Our target is a PqqD family protein from an unclassified Rothia, and the sequence shown may be only one domain of it.

Target sequence: MLYSRHRASAFTLRSDVESTENFETDCLYIANLETSVISIIDGVGIAIWNLLEEPIEDIDLIAAVAQIFGETSEVVAEGTLTFLEHLQESGFVEIQ

The site poses a mixed chemical problem. One part is an exposed strand edge, around S36 to D42, whose backbone can pair with a strand from a partner. Beside it lie greasy side chains: A31, L33 and I38 on strands and loops, V44, I48 and F83 on helices. Polar and charged groups, among them R14, D42 and H86, sit in between. A binder has to cover the grease, pair with the edge and still satisfy the charges.

The starting point is an 86-residue minibinder. Its first helix lies against the target's strands and V17, while a pair of short strands meets the target's edge strand and the helices around F83.

Starting design: SLKEEILEIRRKIYEIILKIIAEVQLEEGIPPPTESFDKYFRIGNYELSEEFKKKFFEKLKKSPEFKEFKKLKEELKELEEELKNQ

Everything here, structures and outcomes alike, is computed; nobody has measured whether any of these proteins bind. Each mutant is compared with the working design, the best one so far.

## Mutant 1: F41M + N45E

Both mutations are on the binder's second strand. F41 packs on target V44, I48, G79, T80 and F83, and N45 hydrogen-bonds to target S39. What happens if we change both?

Predicted binding is about the same, so the working design stays as it is. M41 keeps G79, T80 and F83 but lets go of V44 and I48. E45 gives up the S39 hydrogen bond and packs on V37 instead. Methionine is still hydrophobic, which may be why the greasy contact partly survives.

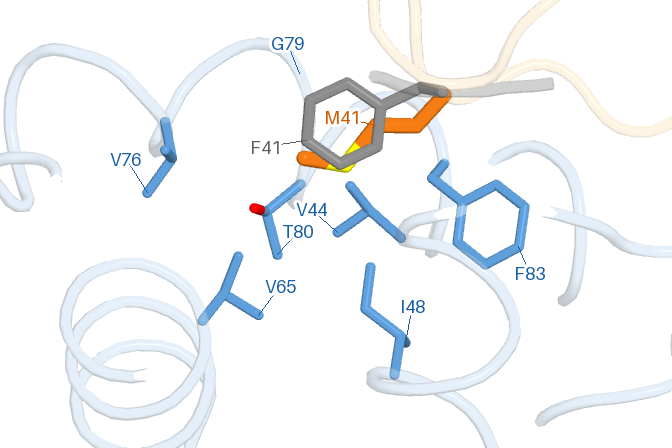
Close-up of F41M, with the old side chain gray, the new one orange, and target residues V44, I48, V65, V76, G79, T80 and F83 blue. Each close-up shows one of several predicted models, with close polar atoms joined by dashes; the text counts only contacts that most of the models share.

## Mutant 2: Y14S + I21M

We move to the binder's first helix. Y14 packs on target A31, L33 and S36 and also hydrogen-bonds to S36. I21, further along, packs on target Y29.

This mutant is far weaker in the prediction, and the working design stands. The model gives no placement reliable enough to read new contacts from. Serine is much smaller than tyrosine and has no ring, so lost packing at position 14 is a plausible cause, but I21M came along and its share is unknown.

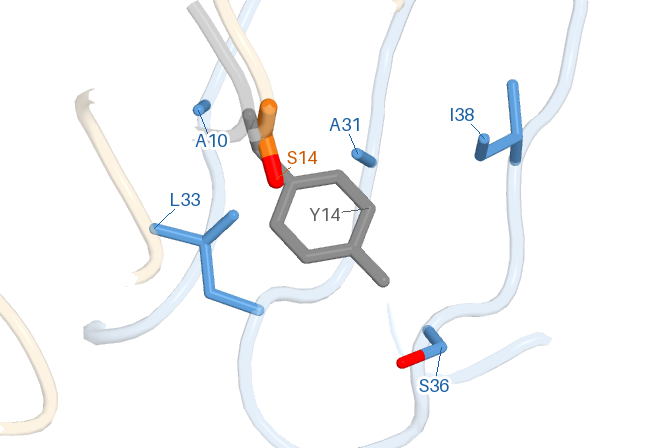
Close-up of Y14S beside target residues A10, A31, L33, S36 and I38.

## Mutant 3: E23N + L26F

Both positions sit toward the end of the first helix. E23 packs on target V17, and L26 packs on target R14 and E18.

The prediction shows no real change, and the working design is kept. N23 hardly reaches V17, and F26 holds E18 but loses R14. Elsewhere, binder R10 picks up a hydrogen bond to target S36. The original contacts here are few, so there is perhaps little to lose.

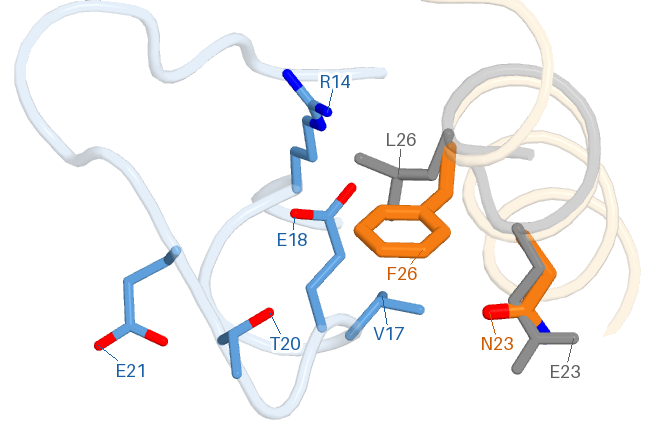
Close-up of L26F and E23N near target residues R14, V17, E18, T20 and E21.

## Mutant 4: L26M + F41L

Two familiar positions return with different side chains. In the working design, L26 still packs on target R14 and E18, and F41 on V44, I48, G79, T80 and F83.

In silico, the mutant performs on a par with the working design, which therefore stays. M26 keeps both its contacts and adds V17. L41 keeps V44, G79 and F83 but loses I48 and T80. Each mutation swaps one hydrophobic side chain for another, which probably explains the small effect.

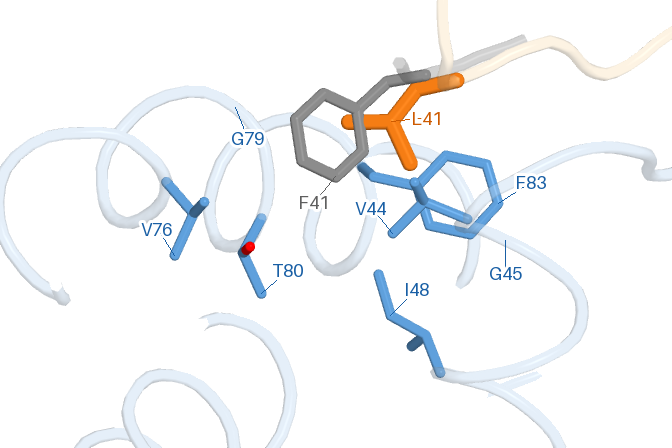
Close-up of F41L among target residues V44, G45, I48, V76, G79, T80 and F83.

## Mutant 5: L7F

Here is a single mutation, near the start of the first helix. L7 packs on target A8 and L33.

The larger ring is computed to be unfavorable, and the working design is unchanged. F7 keeps A8 but trades L33 for E34, while binder F37 gains contact with target G79. Swapping a hydrophobic neighbor for a charged one looks like a poor exchange for a greasy ring.

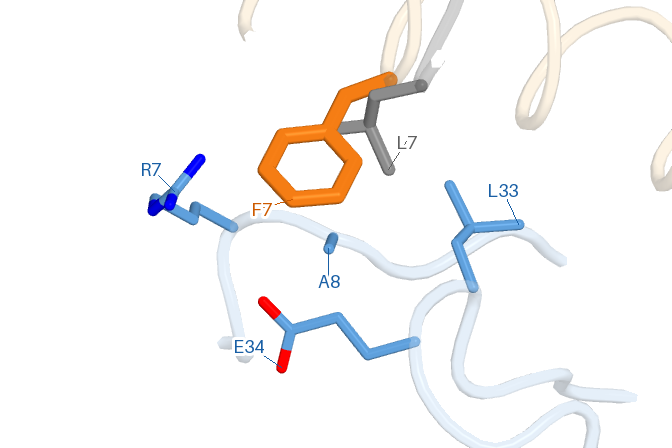
Close-up of L7F with target residues R7, A8, L33 and E34.

## Mutant 6: R11I + L18M

Both residues face the target from the first helix. The side chain of R11 hydrogen-bonds to the backbone of target R7 and packs on L33. L18 packs on target A10, F11, Y29, A31 and I38.

The pair comes out behind in the prediction, so we keep the working design. Again the modelled pose is too uncertain to compare contacts. Isoleucine's side chain cannot hydrogen-bond, so the link to R7 has to go, and that may contribute. What L18M does by itself is not resolved.

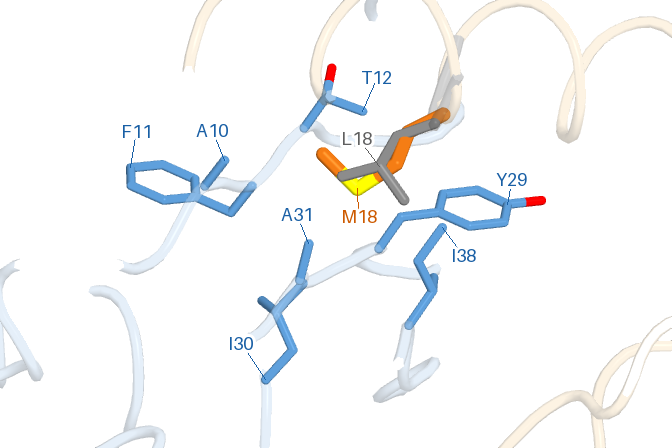
Close-up of L18M around target residues A10, F11, T12, Y29, I30, A31 and I38.

## Mutant 7: R10K

R10 is next to R11 on the first helix, but it only grazes target L33. The mutation keeps the positive charge on a different side chain.

Predicted binding is essentially unchanged, and nothing is carried forward. K10 does pack on L33. Since the charge is the same in both, a small effect is no surprise.

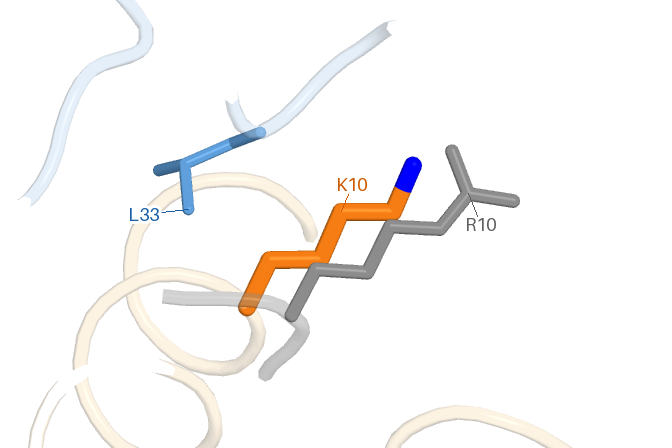
Close-up of R10K at target residue L33.

## Mutant 8: E23L + Y46F

E23, on the first helix, packs on target V17. Y46, just after the second strand, pairs with target I38 through a backbone-to-backbone hydrogen bond and packs on I38 and I40.

This mutant outperforms the working design in silico and replaces it. Oddly, the contacts are the same as before at both positions, so they don't explain the gain. One inference is that leucine, being uncharged and hydrophobic, suits V17 better than glutamate does. The two mutations were never separated, so neither can claim the credit.

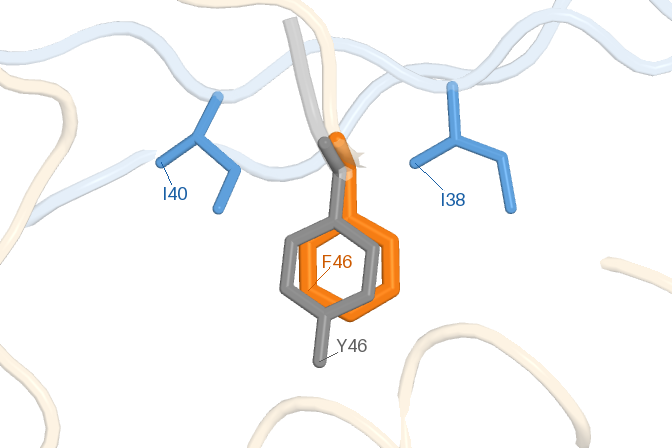
Close-up of Y46F against target residues I38 and I40.

## Mutant 9: A22L

With L23 and F46 now in place, we turn to their neighbor A22, a small residue on the first helix that packs on target V17 and Y29.

Leucine is predicted to impair binding, and the working design stays. L22 keeps both contacts and adds R14, while binder L18 loses its contact with target I30. One contact gained and another lost does not account for the result.

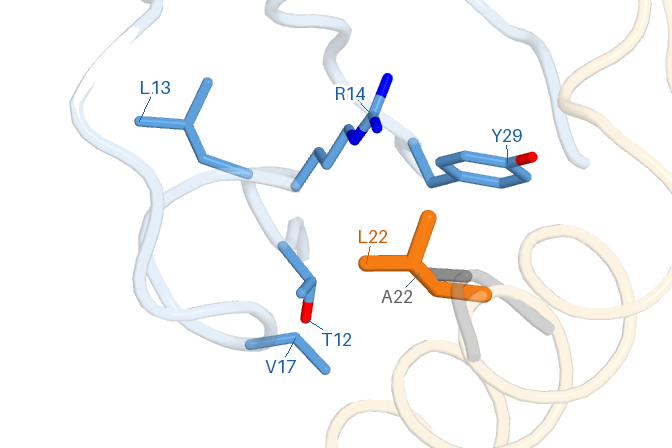
Close-up of A22L near target residues T12, L13, R14, V17 and Y29.

## Mutant 10: P33L

Binder P33 lies in the loop after the first helix and packs on target I40.

Binding is predicted to hold level, so the mutation is not kept. The new leucine packs on I40 and also D42. Nearby, binder I30 gains contacts with target R14 and C27, and binder E35 gains a hydrogen bond to H86. These additions bring no predicted benefit, and the contacts do not say why.

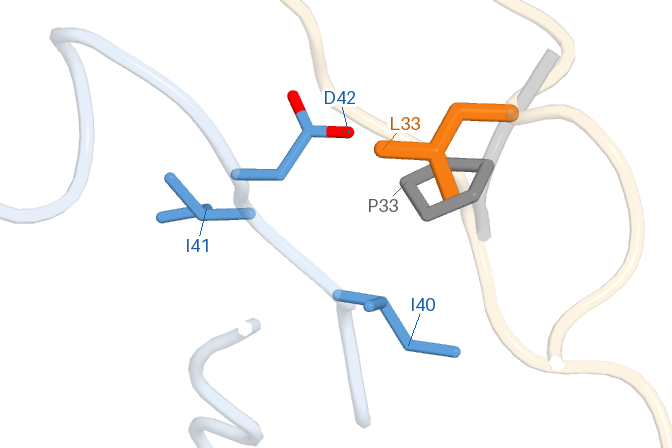
Close-up of P33L with target residues I40, I41 and D42.

## Mutant 11: A22I

Back to A22, still packing on target V17 and Y29. Isoleucine has as many carbons as leucine, but it branches closer to the backbone.

This time predicted binding is stronger, and I22 joins the working design. It packs on T12, R14, V17 and Y29. Binder T34 gains I40, Y40 gains E71, and L26 loses R14. As leucine at this position was unfavorable, the shape of the side chain seems to matter here, not just its size.

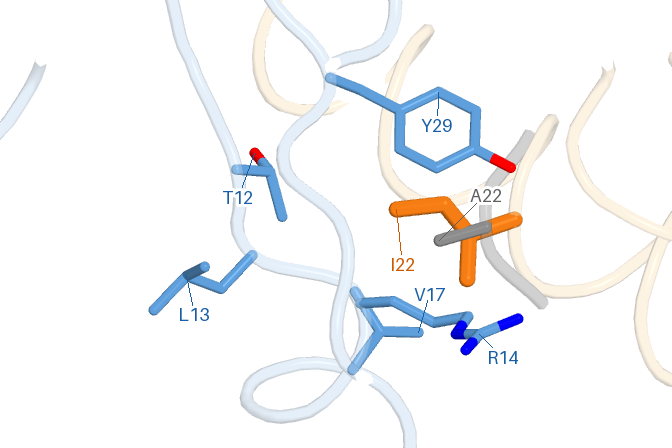
Close-up of A22I among target residues T12, L13, R14, V17 and Y29.

## Mutant 12: F37I + Y40G

Now the strand pair. F37 packs on target T82, F83 and H86. Y40 shares a backbone-to-backbone hydrogen bond with V44, packs on V44 and E71, and hydrogen-bonds to E71.

The mutant is predicted to bind about as well as the working design, which stays. I37 keeps F83 and H86 but drops T82. G40 has only a faint contact with V44, as expected of a residue with no side chain. Binder I43 gains S39 and loses F83. A loss at one position could be hiding a gain at the other; the pair cannot tell us.

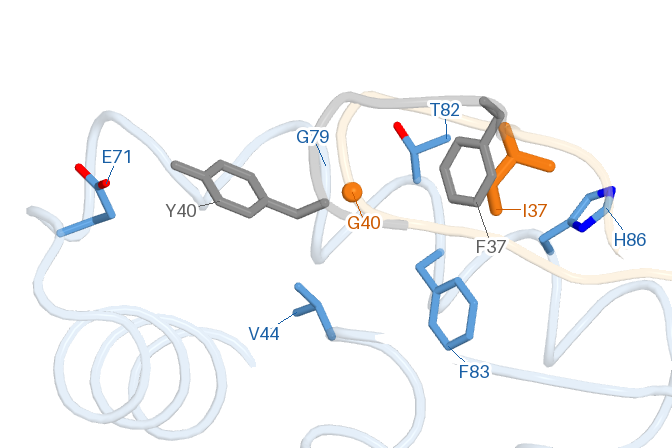
Close-up of F37I and Y40G with target residues V44, E71, G79, T82, F83 and H86.

## Mutant 13: R11E + E15S

R11's side chain now hydrogen-bonds to the backbone of both R7 and S9 on the target, and it packs on L33. E15, one helical turn on, makes only light contact with A10 and T12.

This mutant underperforms in silico, and the working design stands. E11 still packs on L33 but loses both hydrogen bonds. S15 keeps only a light touch on T12, and binder L7 loses L33. Reversing the charge at position 11 is the likelier culprit, though the pair leaves that open.

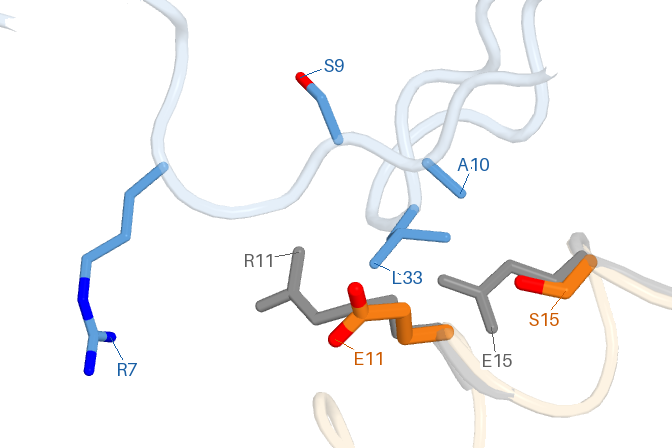
Close-up of R11E and E15S beside target residues R7, S9, A10 and L33.

## Mutant 14: P32I

P32 is the other proline of the loop, and it packs on target C27.

The prediction puts the mutant level with the working design, so proline stays. I32 keeps C27 and adds R14 and I40. As at P33, broader contact brings no predicted gain, and the contacts leave that unexplained.

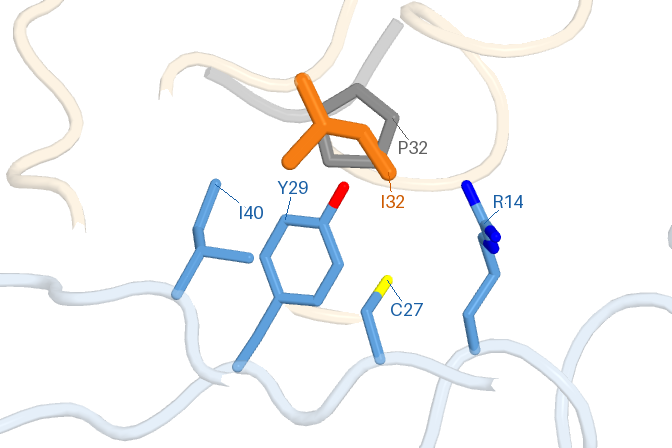
Close-up of P32I near target residues R14, C27, Y29 and I40.

## Mutant 15: F37I + I43M

F37I returns with a new partner. F37 packs on target T82, F83 and H86, and I43, on the second strand, packs on I41 and F83.

The combination is computed to be favorable and becomes the working design. I37 again keeps F83 and H86. M43 leaves I41, holds F83 and reaches L87 and F92. Binder T34 gains D42, while Y40 swaps V44 and E71 for F69 and V76. Methionine's longer, flexible side chain may help it reach more of the greasy surface, but the mutations were tested together.

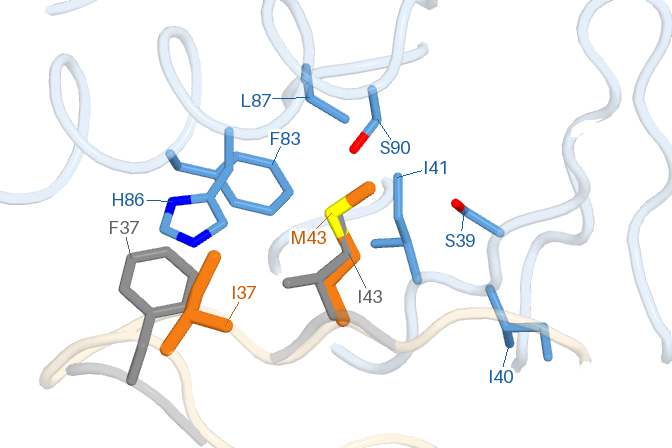
Close-up of I43M and F37I with target residues S39, I40, I41, F83, H86, L87 and S90.

## Mutant 16: R10W + G44Y

R10's side chain now hydrogen-bonds to the backbone of target L33. G44, on the second strand, pairs backbone to backbone with I40.

Predicted binding is far weaker, and the working design is retained. W10 scarcely meets L33. Y44 keeps the backbone pairing, packs on I40 and D42, and hydrogen-bonds to D42. R42 gains a backbone pairing with D42, M43 gains S39, and F46 packs on I40, yet T34 loses I40 and D42. Tyrosine is far bulkier than glycine, so crowding is a reasonable guess, with R10W's share unknown.

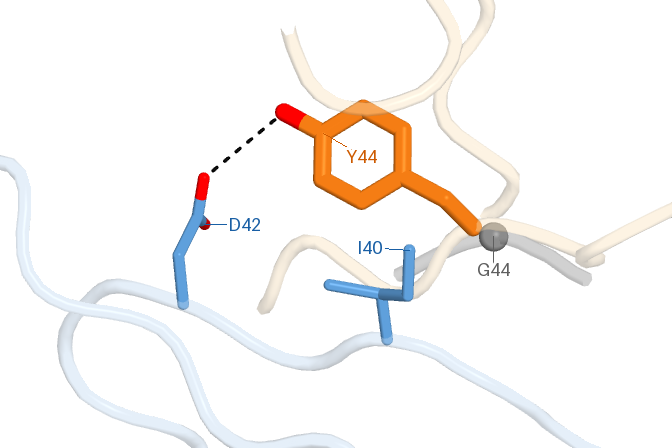
Close-up of G44Y at target residues I40 and D42.

## Mutant 17: R10G + L18H

R10 again hydrogen-bonds to the backbone of target L33. L18 packs on F11, T12, Y29, A31 and I38.

The pair comes out far behind in the prediction and is not adopted. G10 hardly meets L33. H18 hydrogen-bonds to T12 and packs on T12, Y29, I30 and I38, but loses F11 and A31. Y40 gains a hydrogen bond to E71, M43 gains H86 and F46 gains I40. Meanwhile I22 loses T12, Q25 loses its packing on Y29, and T34 loses its hydrogen bond to D42. Histidine is more polar than leucine, a likely handicap among hydrophobic neighbors, though R10G may also contribute.

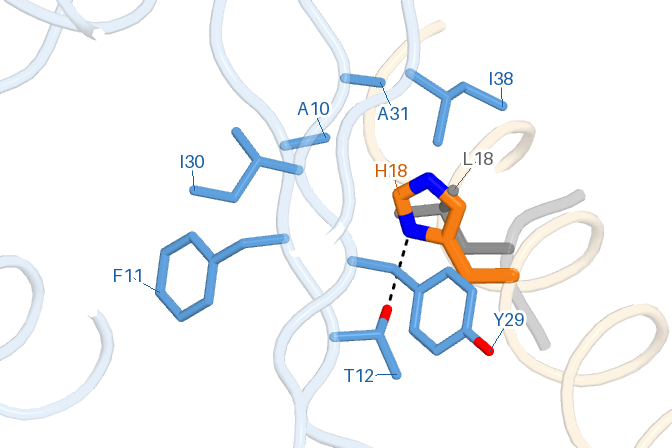
Close-up of L18H among target residues A10, F11, T12, Y29, I30, A31 and I38.

## The best design

The overall best is the working design from F37I + I43M, which also carries E23L, Y46F and A22I. It is predicted to be far better than the starting design, with a confidently modelled interface.

Final design: SLKEEILEIRRKIYEIILKIIILVQLEEGIPPPTESIDKYFRMGNFELSEEFKKKFFEKLKKSPEFKEFKKLKEELKELEEELKNQ

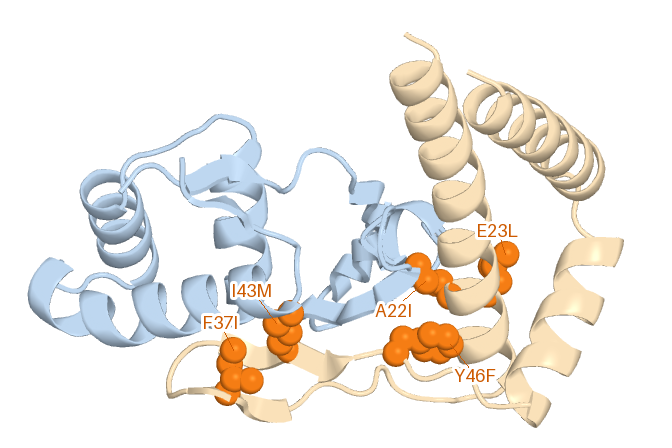
The whole final complex, with the target pale blue, the binder pale orange, and the side chains that differ from the start shown as orange spheres.

## What this target wants from a binder

The predictions favor a first helix that is mostly hydrophobic where it meets the target. Position 7 wants leucine rather than phenylalanine. Position 22 wants isoleucine: it beats alanine, while leucine falls short. Leucine also looks right at 18, since methionine and histidine both appeared in weaker mutants, and tyrosine looks right at 14, though those mutations all had partners. L23 belongs to a favorable pair, so a hydrophobic residue facing V17 is a fair bet.

The same helix needs positive charge. Arginine at 11 reaches the target's backbone, and both replacements came in weaker pairs. At 10, lysine does as well as arginine, while tryptophan and glycine appeared only in much weaker pairs.

On the strands, I37 and M43 together suit the greasy surface around F83. Position 41 accepts phenylalanine, methionine or leucine, at least in the pairs tried. G44 is best left small beside I40 and D42. R42 forms a salt bridge with D42 that was never tested, and it seems sensible to keep it.

What should a designer avoid? The predictions warn against polar replacements in the greasy stretch of the helix, against losing the charge at 11, and against bulk at 44. They also caution against counting contacts: at loop positions 32 and 33, larger side chains touched more of the target without any predicted gain.